The target was a GNAT family acetyltransferase from Pseudomonadota, possibly a single domain of a larger protein. Its binding site combined a helical face, strands and the loops between them, and the starting design was a 92-residue minibinder. All structures and outcomes described here were computed, and none was measured.

Target sequence: MAIEIRAADEEDAGGISEVIVAALRTTNAKDYSQAVIEQVETSFSPSAVAVLIGKRMVFVALEGNTVIGTASLDGQVVRTVFVRPQSHGQGIGSLLMNTVEQTARRLGIETLSVPSSVTAELFYKRLGYSAVRETFHGEERTIVMERYLMSSDLA

Starting binder sequence: SVLSKELKEEVLEKMLEELEGLREEIEEEFGDVYEDLLEQIKEYAANNPFSDGQDVPFIIEDDVALVFRIKYDAETGILTVTAFIVYINNAN

Modelled complex:
């Protein structure tokens, strides 16, 4: 089944919310305490996601009519990159990031920044991002990664 | 292991010290959110107990949280509060 990537609209908010909450509760719960996961979930109700769609350039990955992934561009910052747990390992995150990077290039953005989770660091590294800020507090690691975009990729 | 009222006040003091130490980083990356975080932390402390081993998260924005980790060693009497910023996403 073909994967479609497109800009989100308000009707996608419920599907996006479902993807994010499922990922938080399964994948991210392995790396963070329950208190942290529960607090972050409060940011991603369907109504909260609808607000984000109005504020940022939000994209969805679709399989049929089902949202299976999301990513967004907030200025030069990539935010809220999540893939449905059952769809991991199928390159969906890479497809989303390709669209985000192409959009950034069209907007004249030379450098993308992505705040990376512990879980996602290797994924961004494989896409050519490098850590530029790294902080440790005990065993916790906080990573901001950047990539310089080549403007000629689309020309 | 809920902490005493006296230790609660010390936790709050250490949380505010840790927040101040992160001020420049927070404002550079997230803009003018420092006073909002300060108010949230004080309100949480006014309404909730603290416990040894607790993580206390505050949303900076969406999938980014400021987390305080509380550790109290009753044998030595040492209270430690460590702050860190976590970014939550997964793209695998």
């Amino acid at each position: 089944m073909a994967i479609e990537i497109r800009a989100a609209d308000e009707e996608d908010a419920g599907g996006i919310s479902e993807v994010i909450v499922a990922a938080l509760r399964t994948t991210n719960a392995k790396d963070y305490s329950q208190a942290v996961i529960e607090q972050v979930e409060t940011s991603f109700s369907p109504s909260a996601v609808a607000v984000l769609i109005g504020k940022r350039m939000v994209f969805v990955a679709l399989e049929g009519n089902t949202v299976i992934g999301t990513a967004s561009l907030d200025g030069q910052v990539v935010r809220t990159v999540f893939v449905r747990p059952q769809s991991h390992g199928q390159g969906i995150g890479s497809l989303l990031m390709n669209t985000v990077e192409q959009t950034a290039r069209r907007l004249g953005i030379e450098t993308l920044s992505v705040p990376s989770s512990v879980t996602a660091e290797l994924f961004y590294k494989r896409l050519g991002y490098s850590a530029v800020r790294e902080t440790f507090h005990g065993e916790e690691r906080t990573i901001v990664m950047e990539r310089y975009l080549m403007s000629s990729d689309l020309a | 292991s809920v902490l005493s009222k006296e230790l609660k006040e010390e936790v709050l003091e250490k949380m505010l010290e840790e927040l101040e130490g992160l001020r420049e980083e927070i404002e550079e990356e997230f803009g003018d959110v420092y006073e909002d975080l300060l108010e949230q932390i004080k309100e949480y402390a006014a309404n909730n107990p603290f416990s040894d081993g607790q993580d206390v998260p505050f949303i900076i924005e969406d999938d980014v949280a400021l987390v305080f980790r509380i550790k109290y060693d009753a044998e030595t009497g040492i209270l430690t509060v460590t702050a860190f910023i976590v970014y939550i996403n997964n793209a695998n």

Below, names such as V40 always denote target residues, while binder residues are given by position. The binder's first strand lay along V36, Q39 and V40, with the following loop near F44 and T80. Its third strand ran past H137 and T142, and its tail reached among N28, V81 and P115. The starting design served as the first lead.

The first design combined E to Q at position 25 with Y to D at position 87, and its predicted affinity was much lower. No reliable complex emerged. The glutamate had only grazed T135, but the tyrosine had rested against P115 and T142, a surface that a short, charged aspartate would probably cover poorly.

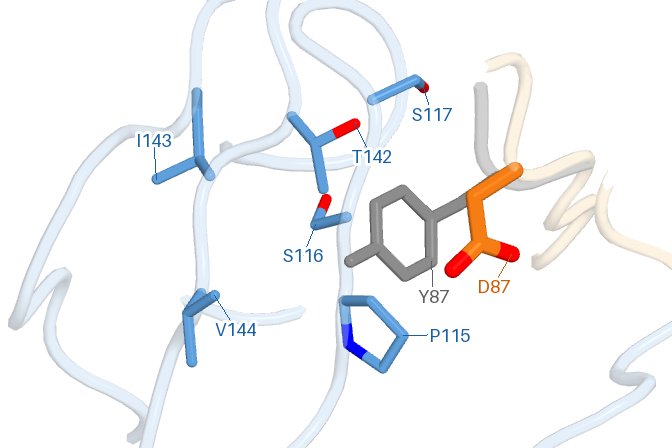
Y to D at position 87 near P115 and T142, with the old side chain gray, the new one orange and target residues blue. Dashes in these pictures mark polar contacts in a single prediction; the text goes by what most predictions agree on, which may be fewer bonds.

F to Y at position 84, with Y to F at position 87, was predicted to be neutral. The ring at 84 still met H137 and E140, while that at 87 kept P115 and T142 and added S116. Exchanging these similar aromatics apparently preserved the fit, and the lead was retained.

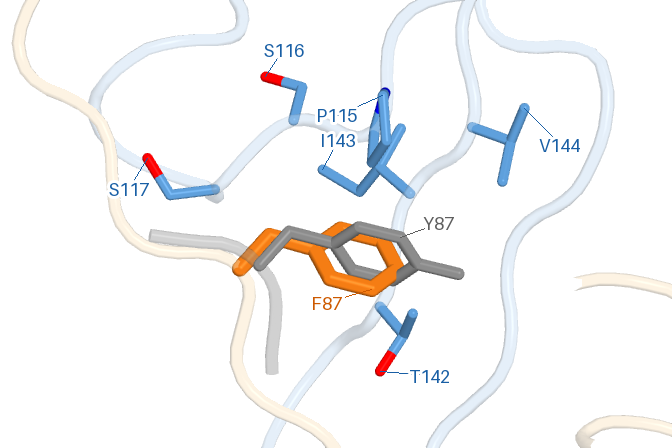
Y to F at position 87 beside P115, S116 and T142.

Substituting V to T at position 64 and F to S at position 84 was predicted to be harmless, though no improvement. Position 64 gave up a marginal contact with R79, and the serine kept H137 but lost E140. A large ring at 84 thus seemed dispensable.

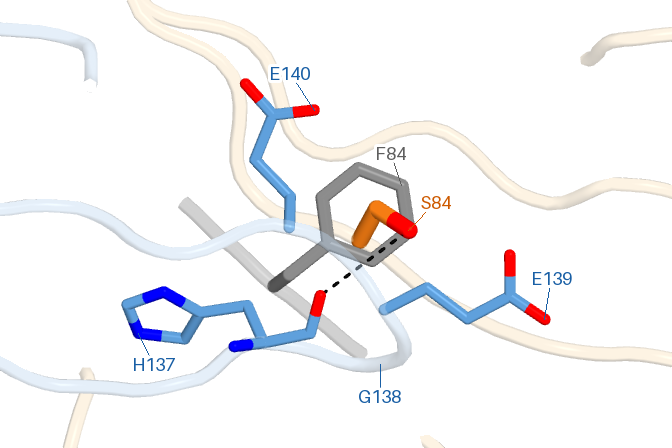
F to S at position 84 near H137 and E140.

With F to T at position 84 and N to F at position 90, the binder was less likely to bind, by the model. The threonine found a hydrogen bond to the F136 backbone. The new phenylalanine touched T27, H88 and T119 but could not reproduce the asparagine's hydrogen bonds to N28 and H88. Since a small residue had been tolerated at 84, position 90 was the likelier cause.

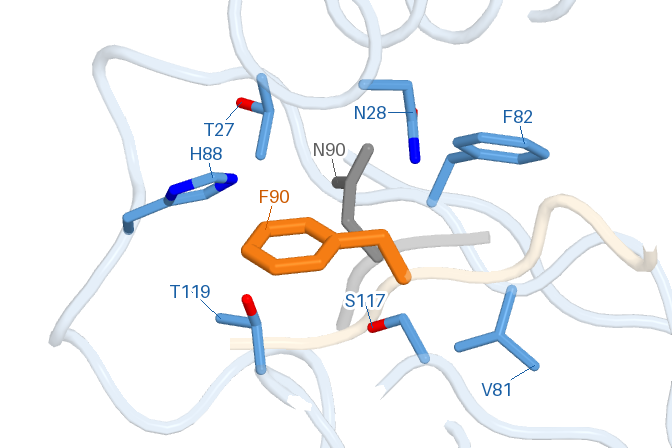
N to F at position 90 among T27, N28 and H88.

I to W at position 59 and D to I at position 62 were together predicted to be strongly deleterious. The model could not place this binder with confidence. Tryptophan may have been too bulky for the isoleucine's place against Q39 and V40, and isoleucine at 62 could not keep the aspartate's salt bridge to R56.

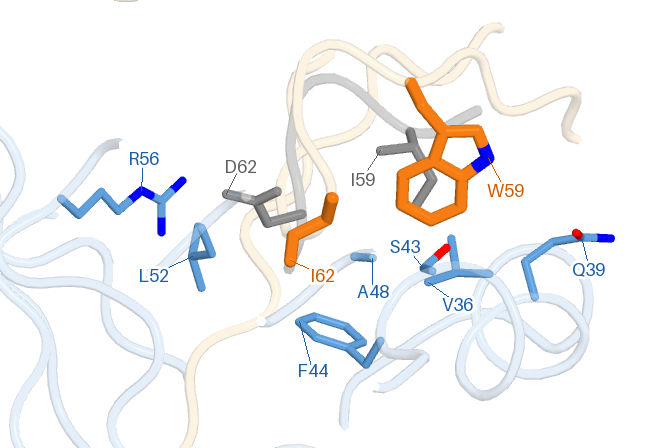
I to W at position 59 and D to I at position 62, near Q39, F44 and R56.

Predicted affinity fell sharply with D to Q at position 55 and V to L at position 86. The aspartate had hydrogen-bonded to S33, and the valine had lain against Y32. Both replacements were longer and may have crowded this loop, but the binding mode was too uncertain to tell.

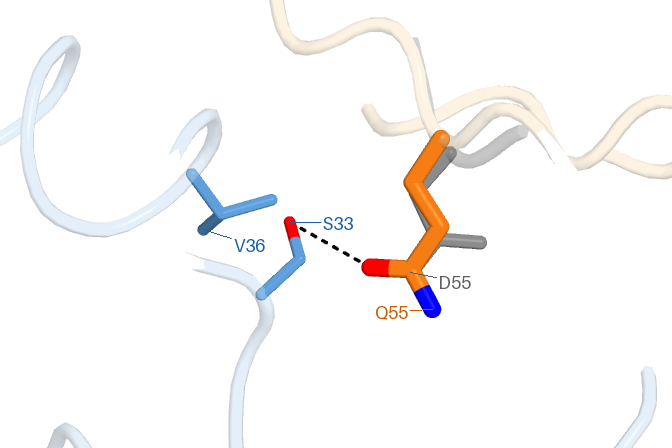
D to Q at position 55 beside S33 and V36.

The pairing of I to L at position 88 with N to V at position 89 was predicted to be harmful. Leucine kept L24, N28, Y32 and V40 but lost F82. Valine touched P115, yet lacked the amide that had hydrogen-bonded to its backbone. Salt bridges to R56 and E140 also disappeared, so the cost may have been distributed.

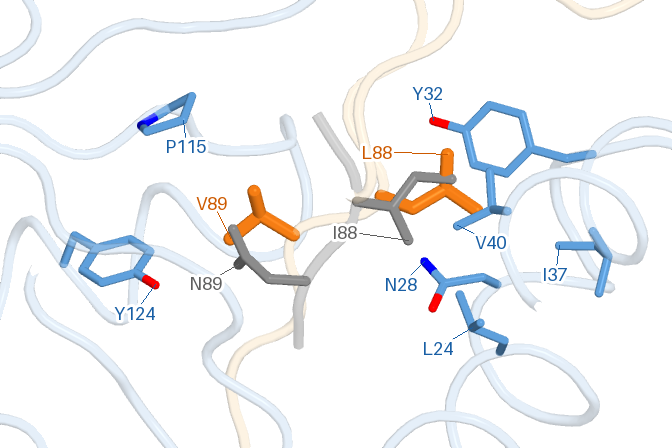
I to L at position 88 and N to V at position 89, near L24, Y32 and P115.

A design carrying D to M at position 55 and A to F at position 65 was far less likely to bind, by the model, and gave no dependable structure of the complex. Methionine was a poor replacement for the hydrogen-bonding partner of S33, and a ring may not have fitted where alanine had just reached V40.

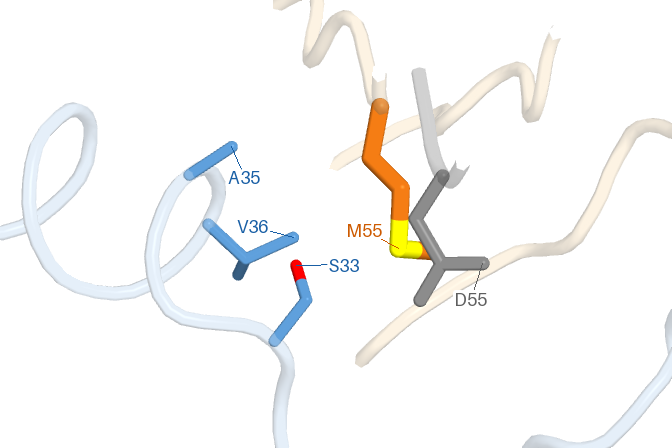
D to M at position 55 near S33, A35 and V36.

D to E at position 63, together with N to Q at position 89, was predicted to be strongly beneficial. Each substitution added a methylene while keeping the polar group. The glutamate retained F44 and the hydrogen bond to the T80 backbone, and gained another to T80 itself. The glutamine kept the bond to the P115 backbone, reached A120 and hydrogen-bonded to Y124, while its own backbone bonded to N28. Greater reach plausibly explained the gain, although the two shares could not be separated. This design became the current lead.

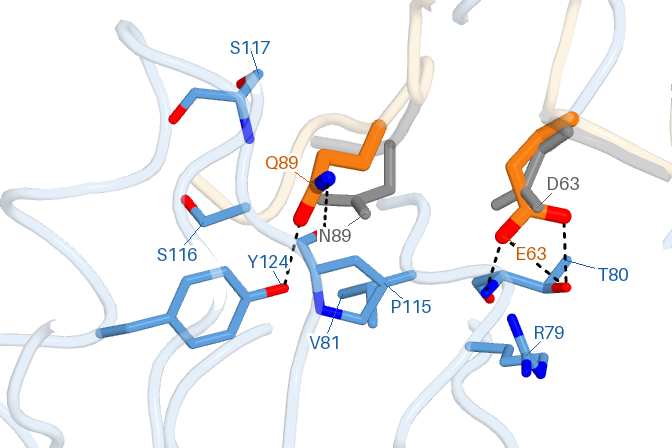
D to E at position 63 and N to Q at position 89, with T80, P115 and Y124.

On this background, E to P at position 63 and R to E at position 69 gave much lower predicted affinity. No credible arrangement was found. Proline could not supply the glutamate's hydrogen bonds to T80, and the charge reversal at 69 would have turned a salt bridge with E139 into a likely repulsion.

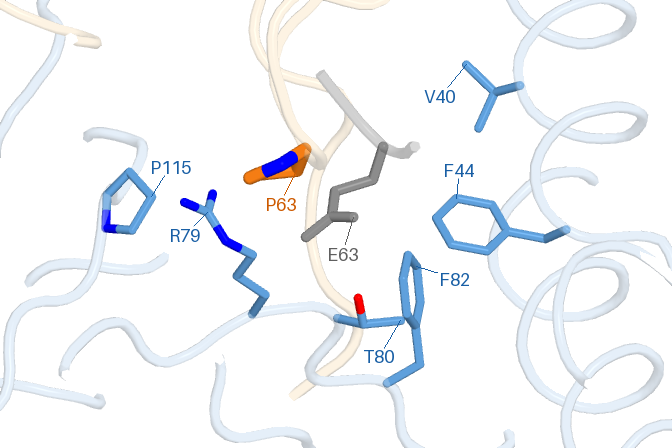
E to P at position 63 near F44, T80 and F82.

Introducing E to R at position 63 and N to H at position 90 was predicted to be very harmful. The binder's placement was again unresolved. Arginine would have brought positive charge close to R79, and histidine may have fitted poorly where asparagine lay against T27 and F82 and bonded to H88.

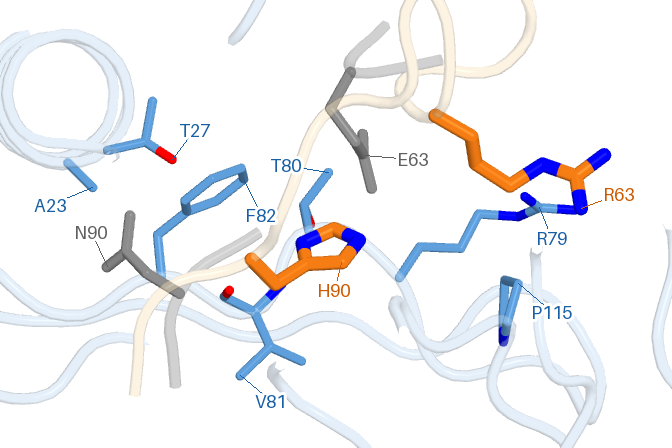
E to R at position 63 and N to H at position 90, near T27, R79 and F82.

D to G at position 62 and A to G at position 83 raised the predicted affinity. Position 62 kept its backbone hydrogen bond to S43 but lost F44 and the R56 salt bridge, while 83 remained peripheral, near H137. Elsewhere, the glutamate at 29 formed a salt bridge with R79, and the phenylalanine at 30 settled against the same residue. Glycine's flexibility may have allowed this adjustment. Both substitutions were carried into the current lead.

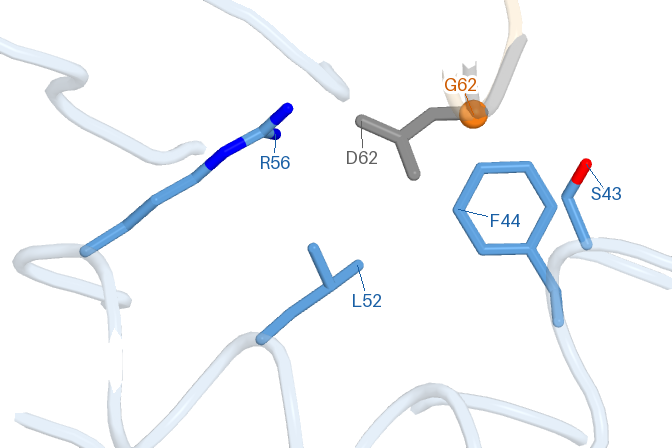
D to G at position 62 beside S43, F44 and R56.

The combination of E to D at position 63 and Q to D at position 89 was predicted to be severely deleterious. The shorter residue at 63 lost F82 and its hydrogen bonds to T80. Aspartate at 89 bonded to S117 but gave up P115, A120 and Y124. Unlike an amide, its carboxylate could not donate a hydrogen bond to a backbone carbonyl.

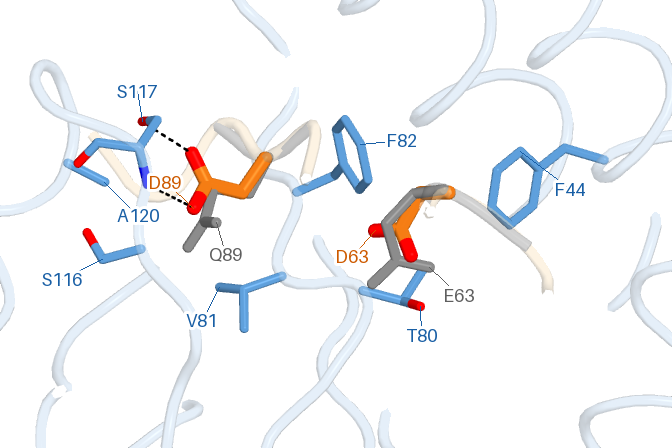
E to D at position 63 and Q to D at position 89, near T80, F82 and A120.

I to L at position 59 with E to D at position 63 left the binder much less likely to bind, by the model. Leucine preserved the contacts with Q39 and V40. Aspartate held F44 and the T80 backbone but lost F82 and the additional bond to T80. Shortening at 63 was therefore the main suspect, though it had not been tested alone.

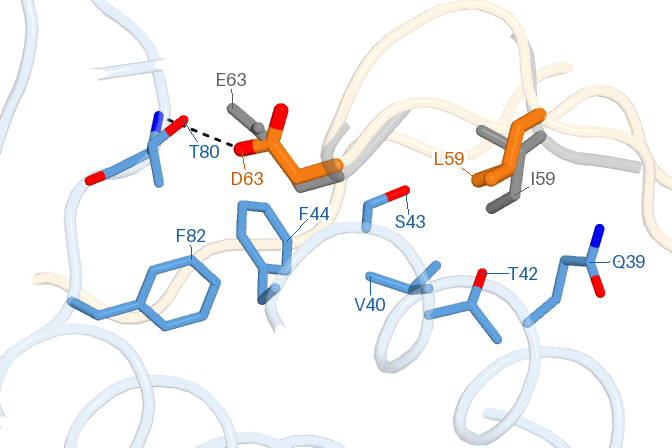
I to L at position 59 and E to D at position 63, near V40, F44 and T80.

Predicted affinity dropped steeply after A to M at position 65 and N to L at position 92. Methionine gained contact with Q39 and V40, but position 59 lost V40 and position 55 lost its bond to S33, suggesting that the added bulk displaced the neighboring strand. Leucine at 92 touched H88, and the backbone hydrogen bond to G89 vanished.

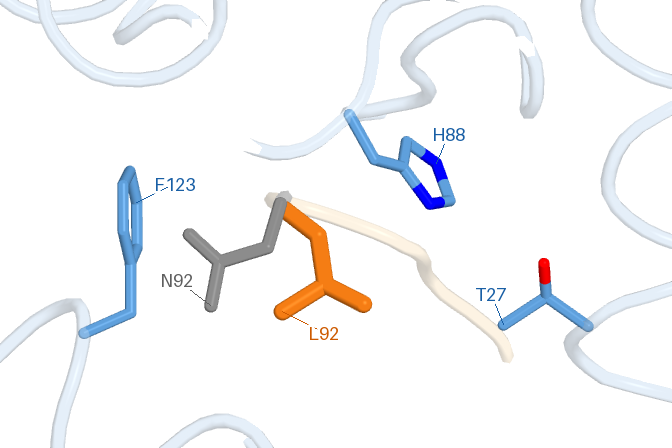
N to L at position 92 near T27, H88 and F123.

L to K at position 22, combined with Y to F at position 87, was predicted to be deleterious. Position 22 still met H137, and 87 still met P115 and T142, so the contacts offered no explanation. The earlier tolerance of phenylalanine at 87 pointed tentatively to the lysine.

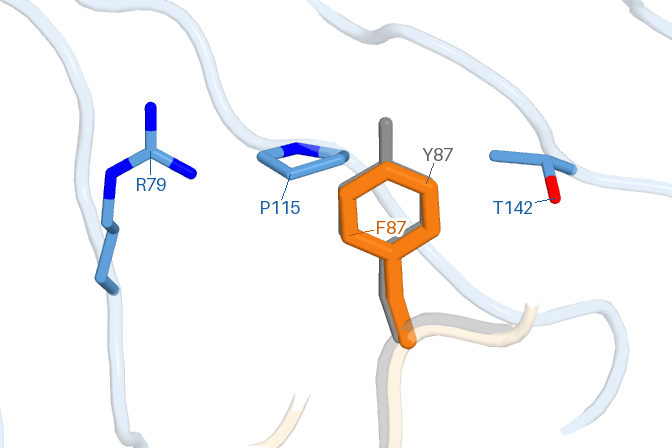
Y to F at position 87 with R79, P115 and T142.

The substitutions L to F at position 22 and I to V at position 59 were predicted to be neutral. Phenylalanine stayed against H137, and valine against Q39 and V40. Both sites seemed to accept modest changes in hydrophobic size, and the current lead stood.

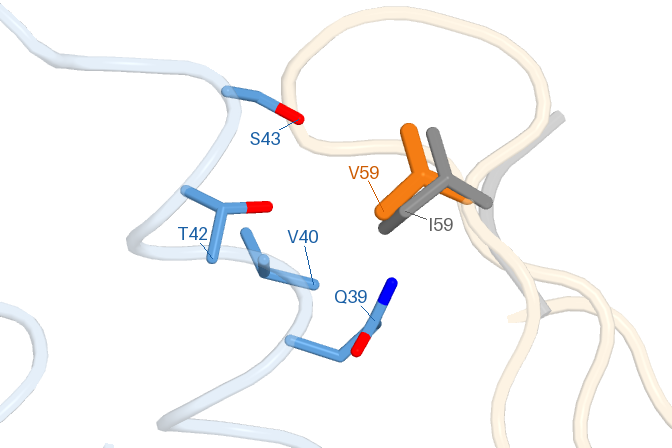
I to V at position 59 beside Q39 and V40.

F to M at position 30 and Y to T at position 87 lowered the predicted affinity. Methionine scarcely reached R79, where the ring may have offered a cation–π interaction. Threonine kept P115 and T142 and added hydrogen bonds to Y32 and T142, but position 88 lost F82 and position 89 lost its bond to the P115 backbone. The new bonds apparently did not compensate.

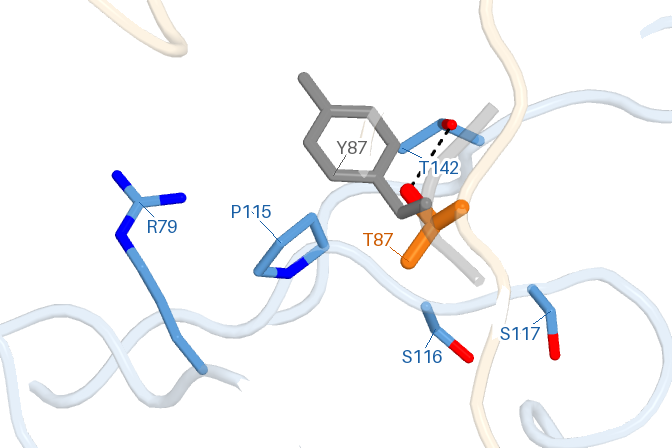
Y to T at position 87 near P115, S116 and T142.

The best design overall carried D to G at position 62, D to E at position 63, A to G at position 83 and N to Q at position 89. Its predicted affinity was far higher than that of the start, and its interface was modelled with confidence.

Final binder sequence: SVLSKELKEEVLEKMLEELEGLREEIEEEFGDVYEDLLEQIKEYAANNPFSDGQDVPFIIEGEVALVFRIKYDAETGILTVTGFIVYIQNAN

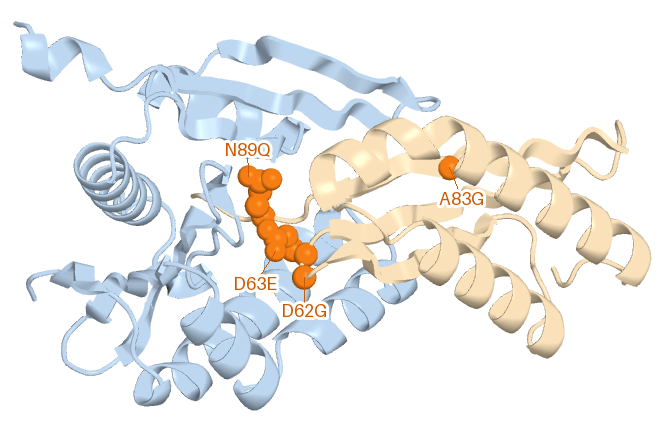
The final complex, with the target pale blue, the binder pale orange and the side chains that differ from the start as orange spheres.

For this target, the predictions favored polar side chains with enough reach: glutamate at 63 for T80, and glutamine at 89 for the P115 backbone and Y124. They also favored asparagine at 90 near T27 and H88, aspartate at 55 for S33, and glycines at 62 and 83. Packing was best served by isoleucine at 88 among L24, Y32, V40 and F82, isoleucine or valine at 59, a hydrophobic residue at 22, and aromatic rings at 87 against P115 and at 30 against R79. Position 84 was permissive. Because substitutions came in pairs, the cautions remained inferences, but the predictions argued against bulk at 59, 65 or 90, aspartate at 87 or 89, and shortening or reversing the charge of the glutamate at 63.